# Fitting a nanobody to a charged pocket and its rim

N-(5'-phosphoribosyl)anthranilate isomerase from Actinomycetes poses a mixed chemical problem. Its strands form a pocket where charged and nonpolar side chains sit together, and the surrounding loops are rich in arginine, proline and glycine. A binder must cover nonpolar surface while replacing the hydrogen bonds that polar groups otherwise make with water.

Target sequence: MRQAGTVSNLNDSPGSYGSLFVKICGLKTERDVDTAVAAGADAVGFVFSASPRRIDATTAARLCRRVPEHVLTVGVFRDEPLRDVRSLATAVGIRAVQLHGPEDRGYYDDLAAGGWTLIRATAFGESVPRCGELGEDMLLLDAPVPGSGVAWDWSRKPRSHLMSHTKSSAGADSDAGSGSGSGSASGSGEKWLLAGGLTPDNVREAVAATRPWGVDVSSGVERSRGVKDPALITAFVEASRKTS

Starting nanobody: EVQLVESGGGVVQPGRSLRLSCAASGFTLSDYDMHWVRQAPGKGLEWIGNIMDNGSKNYNPSLKSLVTISRDDSTNTLYLQMNSLRAEDTAIYYCARDRGGDYFFPYYFDYLDYWGKGTLVTVSS

Computed backbone of the complex, before any changes:
Amino acid sequence: MRQAGTVSNLNDSPGSYGSLFVKICGLKTERDVDTAVAAGADAVGFVFSASPRRIDATTAARLCRRVPEHVLTVGVFRDEPLRDVRSLATAVGIRAVQLHGPEDRGYYDDLAAGGWTLIRATAFGESVPRCGELGEDMLLLDAPVPGSGVAWDWSRKPRSHLMSHTKSSAGADSDAGSGSGSGSASGSGEKWLLAGGLTPDNVREAVAATRPWGVDVSSGVERSRGVKDPALITAFVEASRKTS
Amino acid sequence: EVQLVESGGGVVQPGRSLRLSCAASGFTLSDYDMHWVRQAPGKGLEWIGNIMDNGSKNYNPSLKSLVTISRDDSTNTLYLQMNSLRAEDTAIYYCARDRGGDYFFPYYFDYLDYWGKGTLVTVSS
């Protein structure tokens, strides 16, 4: 970011540079979009479903035009007709679709054929899905802040579930060497985002406990519900990028 | 201490209407999204709808024509109006507070941090 030139954050893996993927969601103004981009966010999110953070398509299109190519633009939807999501995503020019509803595999397959990056969002519960079960590119898990009194427990780290694509081959195939074995034991391919109650003050602890591919924040960078604070946006991105 | 107390349940004839109340104490209702959820005998939890802190309302599509959620901020009370009641509307009805997460997940109840004890509605001739 300090050097001139375009950096494609979609192609950057946390393992390549030690960088955590950082998404700032619920943006409504040019100031806040510009702040998130300048701070080094890898993705910016716009909410189209019912929410204090909701914006209309005209506003979202205007905001998207400000976002450089290396930052992923995400539209957030919940339980909408597929045709409406395609229409709005095309009209606005967003590159990723984040889905919070009961959308099925066919819904995801249709959007994937249209070329959008797909984010499946679900609450972190007793059963954690594996990334890609519905064909999504990323899995967003909304988890409670530690110590909030909710049942979700960060000590139940989702790492084993989210890394299963390399570990499962050992149980059914004696020819582990056919994959060259050199990378099969470490498994690091799942792109999952930790979300839910993250703040500049807690994001480092949450990342250390869960080791996610990325983080997502909305309310934790607001001065009041639905109103972003530029200083908190900057602080969140900085805290997310510090190594412990 | 946060408390939610439902009232207004009872036995009602099919086709009639009923209004349930949920008195809240220990917090201000308009600072949170508030939900109604029900559980029919032998069934799982069913989300009815919510009212967001800004007054916006969302409903389970299968119930949308039959229910209305409202809030009276001066009495810190949440309401569920139910119309044209049927036998299948027999259930325990709960109000619950949304913990205020970043995203709404209408089919997962882990985000509801405080629940009332519920009030039973029996629709019977």

All structures and binding effects here are computed, not measured, and may be mistaken. Numbering runs sequentially along each chain and follows no antibody scheme. Each design is made from the running best, initially the starting nanobody.

## CDR2 and CDR3 along the rim

The first design combines R99K and Y108Q in CDR3. Binder Arg99 rests against target Pro144 and Val150, while binder Tyr108 hydrogen-bonds to target Thr122 and touches Ala123. Predicted binding is indistinguishable from the running best, which stays. Lys99 only grazes the target's 145–147 loop, and Gln108 bonds to the backbone of target Ala123, so neither original side chain seems essential here.

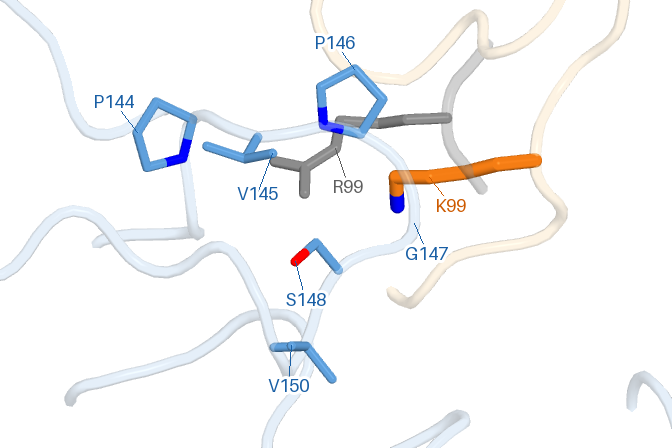
R99K beside target Pro144 to Ser148 and Val150, with the old side chain gray, the new one orange and target residues blue. Throughout, dashed lines are the polar contacts of just the one model drawn; the discussion ignores those that don't recur across predictions.

M52Y and S56D alter CDR2, where Met52 lies against target Ala50 and Ser51 and Ser56 has no steady partner. Predicted binding improves, and both substitutions are kept. Tyr52 also reaches target Pro52 and bonds to the Ala50 backbone, while Asp56 brushes target Arg54. Fuller coverage of this loop may explain the gain, though neither substitution is isolated.

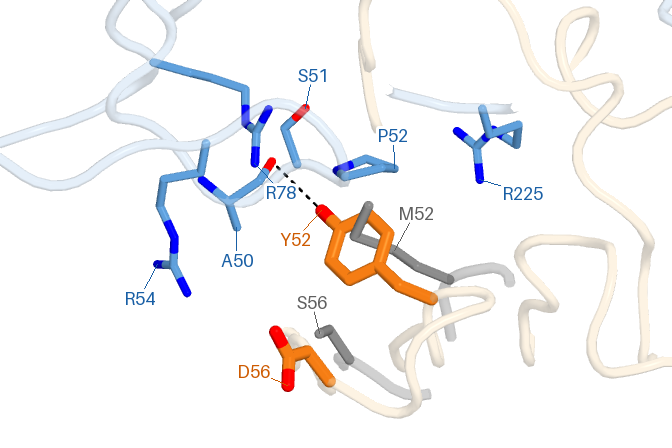
M52Y and S56D with target Ala50, Ser51, Pro52 and Arg54.

R99D reverses the charge of a binder residue that now touches target Pro144 and Pro146 and bonds to the Pro144 backbone. It yields a far tighter predicted binder, the new running best. Asp99 has no steady contact, but the pose shifts: binder Trp47 meets target Arg78, and binder Asn54 bonds to the backbone of target Ser51. The benefit may therefore be indirect.

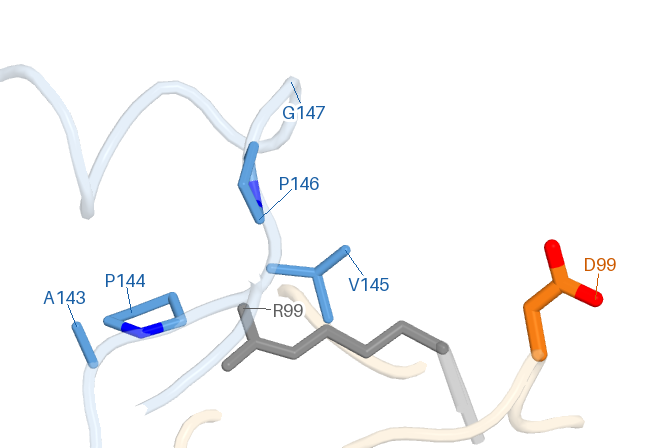
R99D beside target Ala143 to Gly147.

Next come D53V, D99R, D110G and Y111A. In the binder, Asp53 forms a salt bridge with target Arg225, Asp99 has no partner, Asp110 grazes target Val150, and Tyr111 touches target Pro144 and bonds to the Ala143 backbone. The modelled interface is better, and all four carry forward.

The pose shifts again. Val53 lies against target Pro52 and Arg225, Arg99 meets target Ser148, and Gly110 and Ala111 make little or no contact. No single substitution can be credited, but arginine's return suggests that what suits position 99 depends on its surroundings.

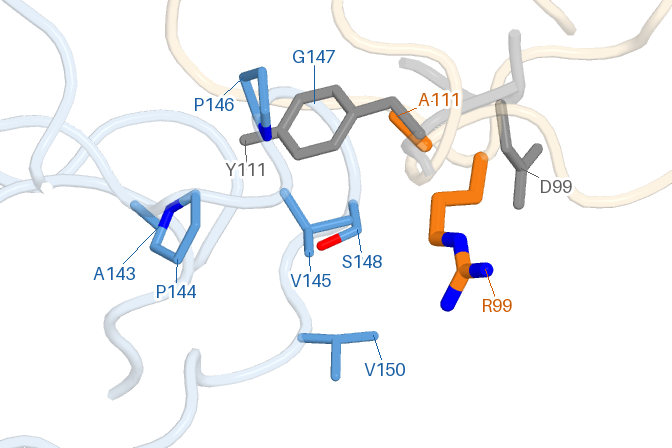
Y111A and D99R beside target Ala143 to Ser148 and Val150.

## The CDR3 tip and CDR1

R99P, Y103G, F104W and F105G remodel CDR3. Binder Tyr103 reaches into the pocket, hydrogen-bonding to target Lys23, Gln98 and Asp216. Binder Arg99 touches target Ser148, Phe104 target Arg78, and Phe105 target Ala123 and Pro146. The variant is predicted to bind far worse and is dropped. It has no reliable pose to inspect, but losing two rings and changing backbone flexibility could undo the loop's fit.

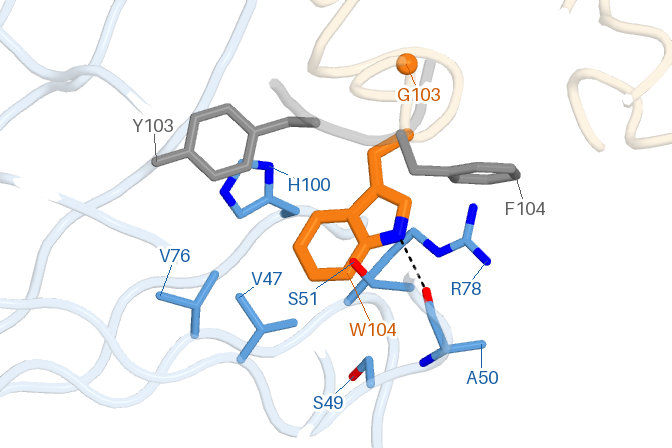
F104W and Y103G with target residues including Val47, Val76, Arg78 and His100.

D33S removes CDR1's salt bridge to target Arg225, and F104I replaces the ring lying on target Arg78. In the model this is a severely compromised binder, and the running best stands. Its placement is too uncertain to read contacts from, and either loss could be responsible.

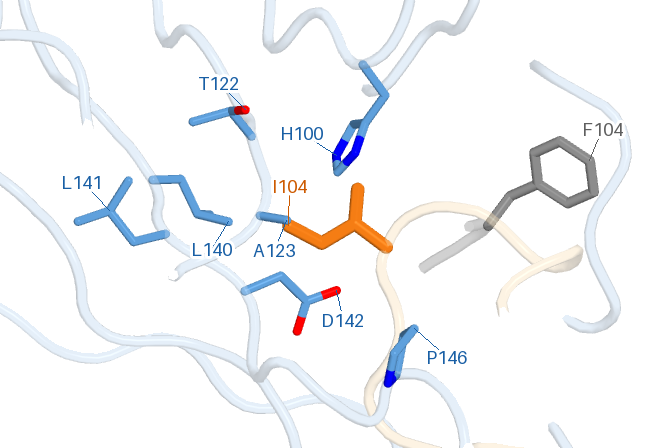
F104I laid onto the earlier design's pose, near target His100, Ala123, Leu140 and Asp142.

## CDR2 and the rim loops

D56S and N58S change two polar CDR2 residues. Asp56 now forms a salt bridge with target Arg54, bonds to the Ser51 backbone and touches Ala50; Asn58 bonds to target Arg78. The pair is predicted to be looser than the running best and is set aside. Both serines merely skim the target, probably too short to preserve those bonds.

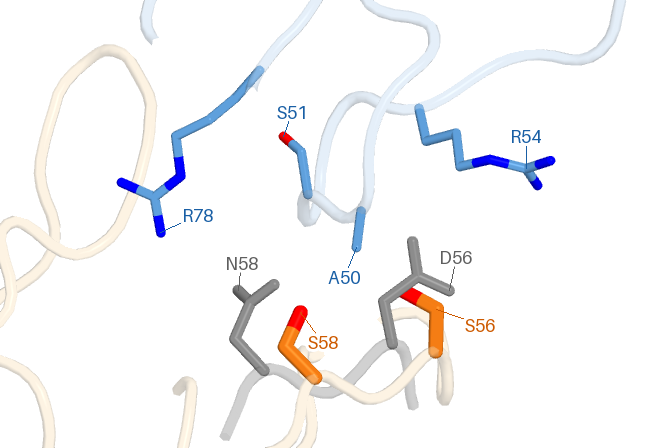
D56S and N58S with target Ala50, Ser51, Arg54 and Arg78.

V53Y enlarges the binder residue lying against target Pro52 and Arg225. Predicted binding is greatly impaired, so valine stays. Tyr53 keeps both contacts and adds a bond to the target's Arg225 backbone, but binder Asp33, Asn54 and Asp56 each lose packing. The ring apparently displaces its neighbors, a cost that the new hydrogen bond does not repay.

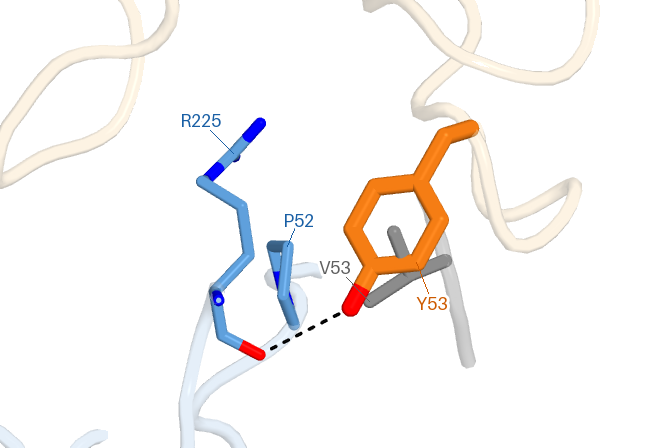
V53Y with target Pro52 and Arg225.

R99Y and G110Y add rings to CDR3, where Arg99 touches target Ser148 and Gly110 has no steady contact. They yield a looser predicted binder and are not kept. Both tyrosines reach target Val145, and Tyr110 also meets target Pro144, but binder Tyr108 leaves target Pro146. The added bulk may disturb an existing fit.

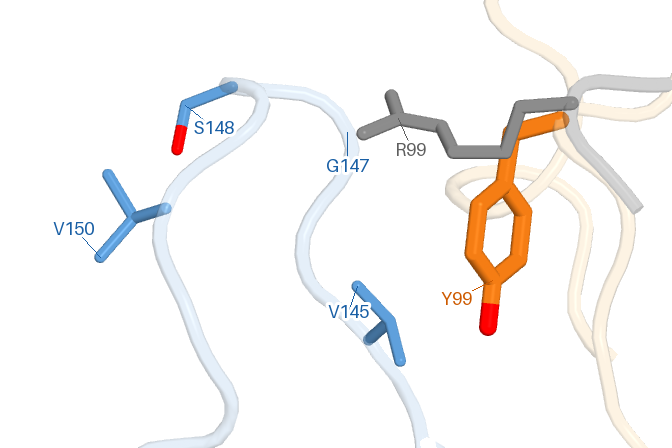
R99Y with target Val145, Gly147, Ser148 and Val150.

D56P, N58D, Y103P and A111Q span rim and pocket. The outgoing residues respectively pair with target Arg54, bond to target Arg78, occupy the pocket and graze target Pro146. The computed interface is far worse, and the design is discarded. No dependable pose emerges, though proline could supply neither the aspartate's charge nor the tyrosine's hydroxyl.

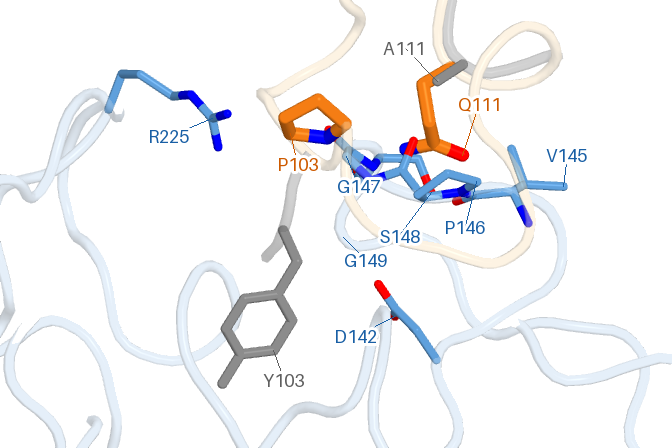
Y103P and A111Q laid onto the earlier design's pose, near target Asp142, Val145 to Gly149 and Arg225.

D56N keeps the size but removes the charge of the binder residue engaging target Ala50, Ser51 and Arg54. The variant is expected to bind far worse, so aspartate remains. Asn56 holds no steady contact, and binder Asn54 loses its grip on target Ser51 and Pro52. The charge probably helps anchor CDR2, although the contacts do not explain why the earlier serine pair costs less.

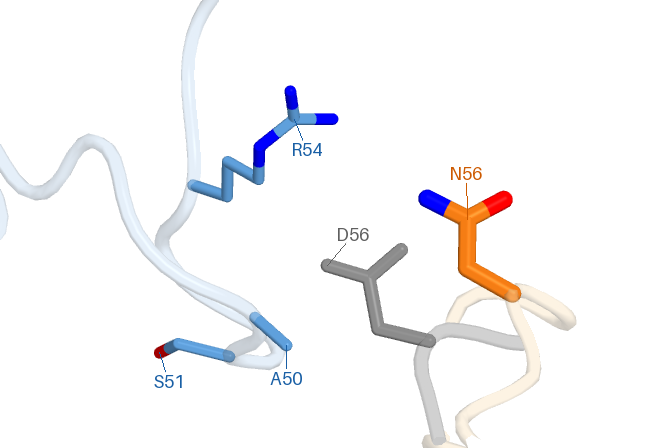
D56N with target Ala50, Ser51 and Arg54.

## CDR3 in and around the pocket

F104D puts an acid in place of the binder ring resting on target Arg78. It behaves as a compromised binder in the model and is not retained. Asp104 forms salt bridges with target Arg53 and Arg225, while binder Asp56 loses contact with target Ala50 and its bond to Ser51. The new charge pairs seem insufficient to offset the lost packing and the disturbance to CDR2.

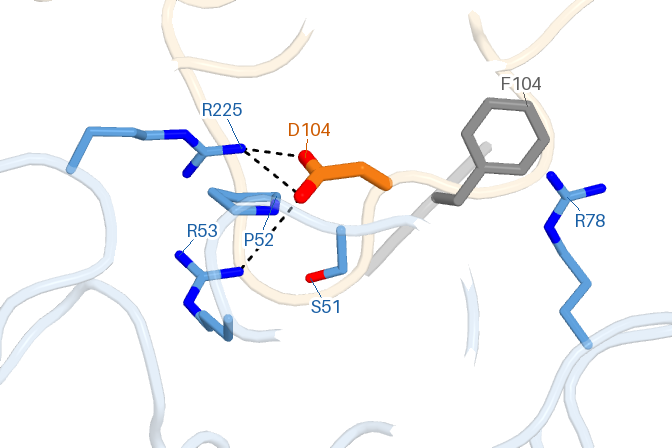
F104D with target Pro52, Arg53, Arg78 and Arg225.

F105G removes the binder side chain covering target Ala123 and Pro146. Predicted binding is looser, and phenylalanine stays. Gly105 makes no lasting contact and binder Tyr108 slips off target Pro146, although binder Tyr107 gains a bond to target Asp142. Reduced nonpolar coverage and a floppier loop are plausible causes.

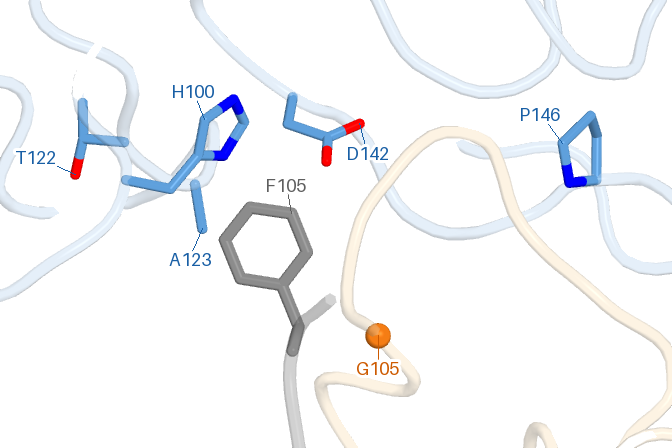
F105G with target His100, Thr122, Ala123, Asp142 and Pro146.

Y103T shortens the binder residue that bonds to target Lys23, Gln98 and Asp216 and nestles against Cys25, His100 and Leu140. Modelled binding is severely impaired, and tyrosine is retained. Thr103 only brushes target Asp142. Threonine also has a hydroxyl, but apparently needs the missing ring's length and bulk to reach those partners and fill the pocket.

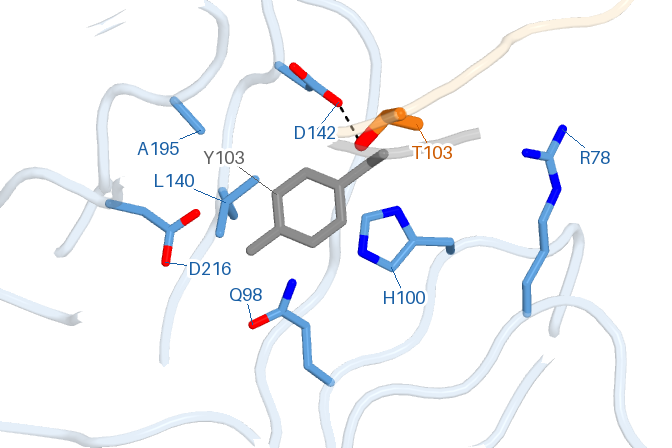
Y103T with target Gln98, His100, Leu140, Asp142 and Asp216.

D56S, R99L, F104W and G110Y replace the binder's partners for target Arg54, Ser148 and Arg78, along with a glycine that has none. Together they yield a far looser predicted binder and are dropped. Ser56 loses the salt bridge, Leu99 still meets target Ser148, and Tyr110 reaches target Pro144. Trp104 spreads over target Val47, Ser49, Val76, Arg78 and His100, while binder Tyr103 loses target Gln98 and Leu140. Crowding at the pocket and the missing CDR2 charge may both contribute.

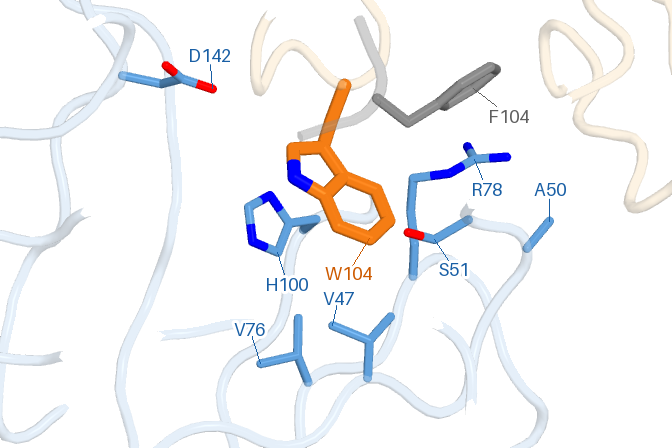
F104W with target residues including Val47, Val76, Arg78 and His100.

## The whole interface

The best design overall is the fourth, which differs from the start by M52Y, D53V, S56D, D110G and Y111A. It is predicted to bind far better than the starting nanobody, with a confidently modelled interface.

Final sequence: EVQLVESGGGVVQPGRSLRLSCAASGFTLSDYDMHWVRQAPGKGLEWIGNIYVNGDKNYNPSLKSLVTISRDDSTNTLYLQMNSLRAEDTAIYYCARDRGGDYFFPYYFGALDYWGKGTLVTVSS

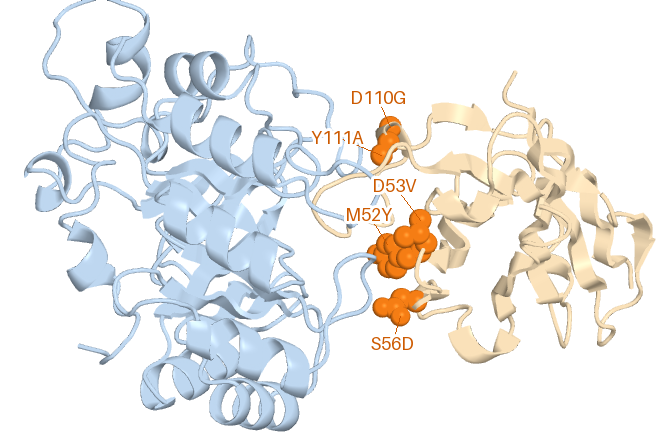
The final complex, with the target pale blue, the binder pale orange and side chains that differ from the start as orange spheres.

The predictions favor an aromatic CDR3 tip. Binder Tyr103 supplies both packing and hydrogen bonds in the pocket, with Phe104 against target Arg78 and Phe105 over target Ala123 and Pro146. At the rim they favor a negative charge at binder position 56, facing target Arg54, and compact valine over tyrosine at 53. Binder Asp33, Tyr52 and Asn58 add a salt bridge, loop coverage and a hydrogen bond respectively, though none is tested alone. Position 99 shows no fixed charge preference.

The predictions argue against shrinking the rings at binder positions 103 to 105, neutralizing Asp56, or adding bulk that unseats neighboring residues. On this target, a new contact is worth judging by what the rest of the interface gives up to make it.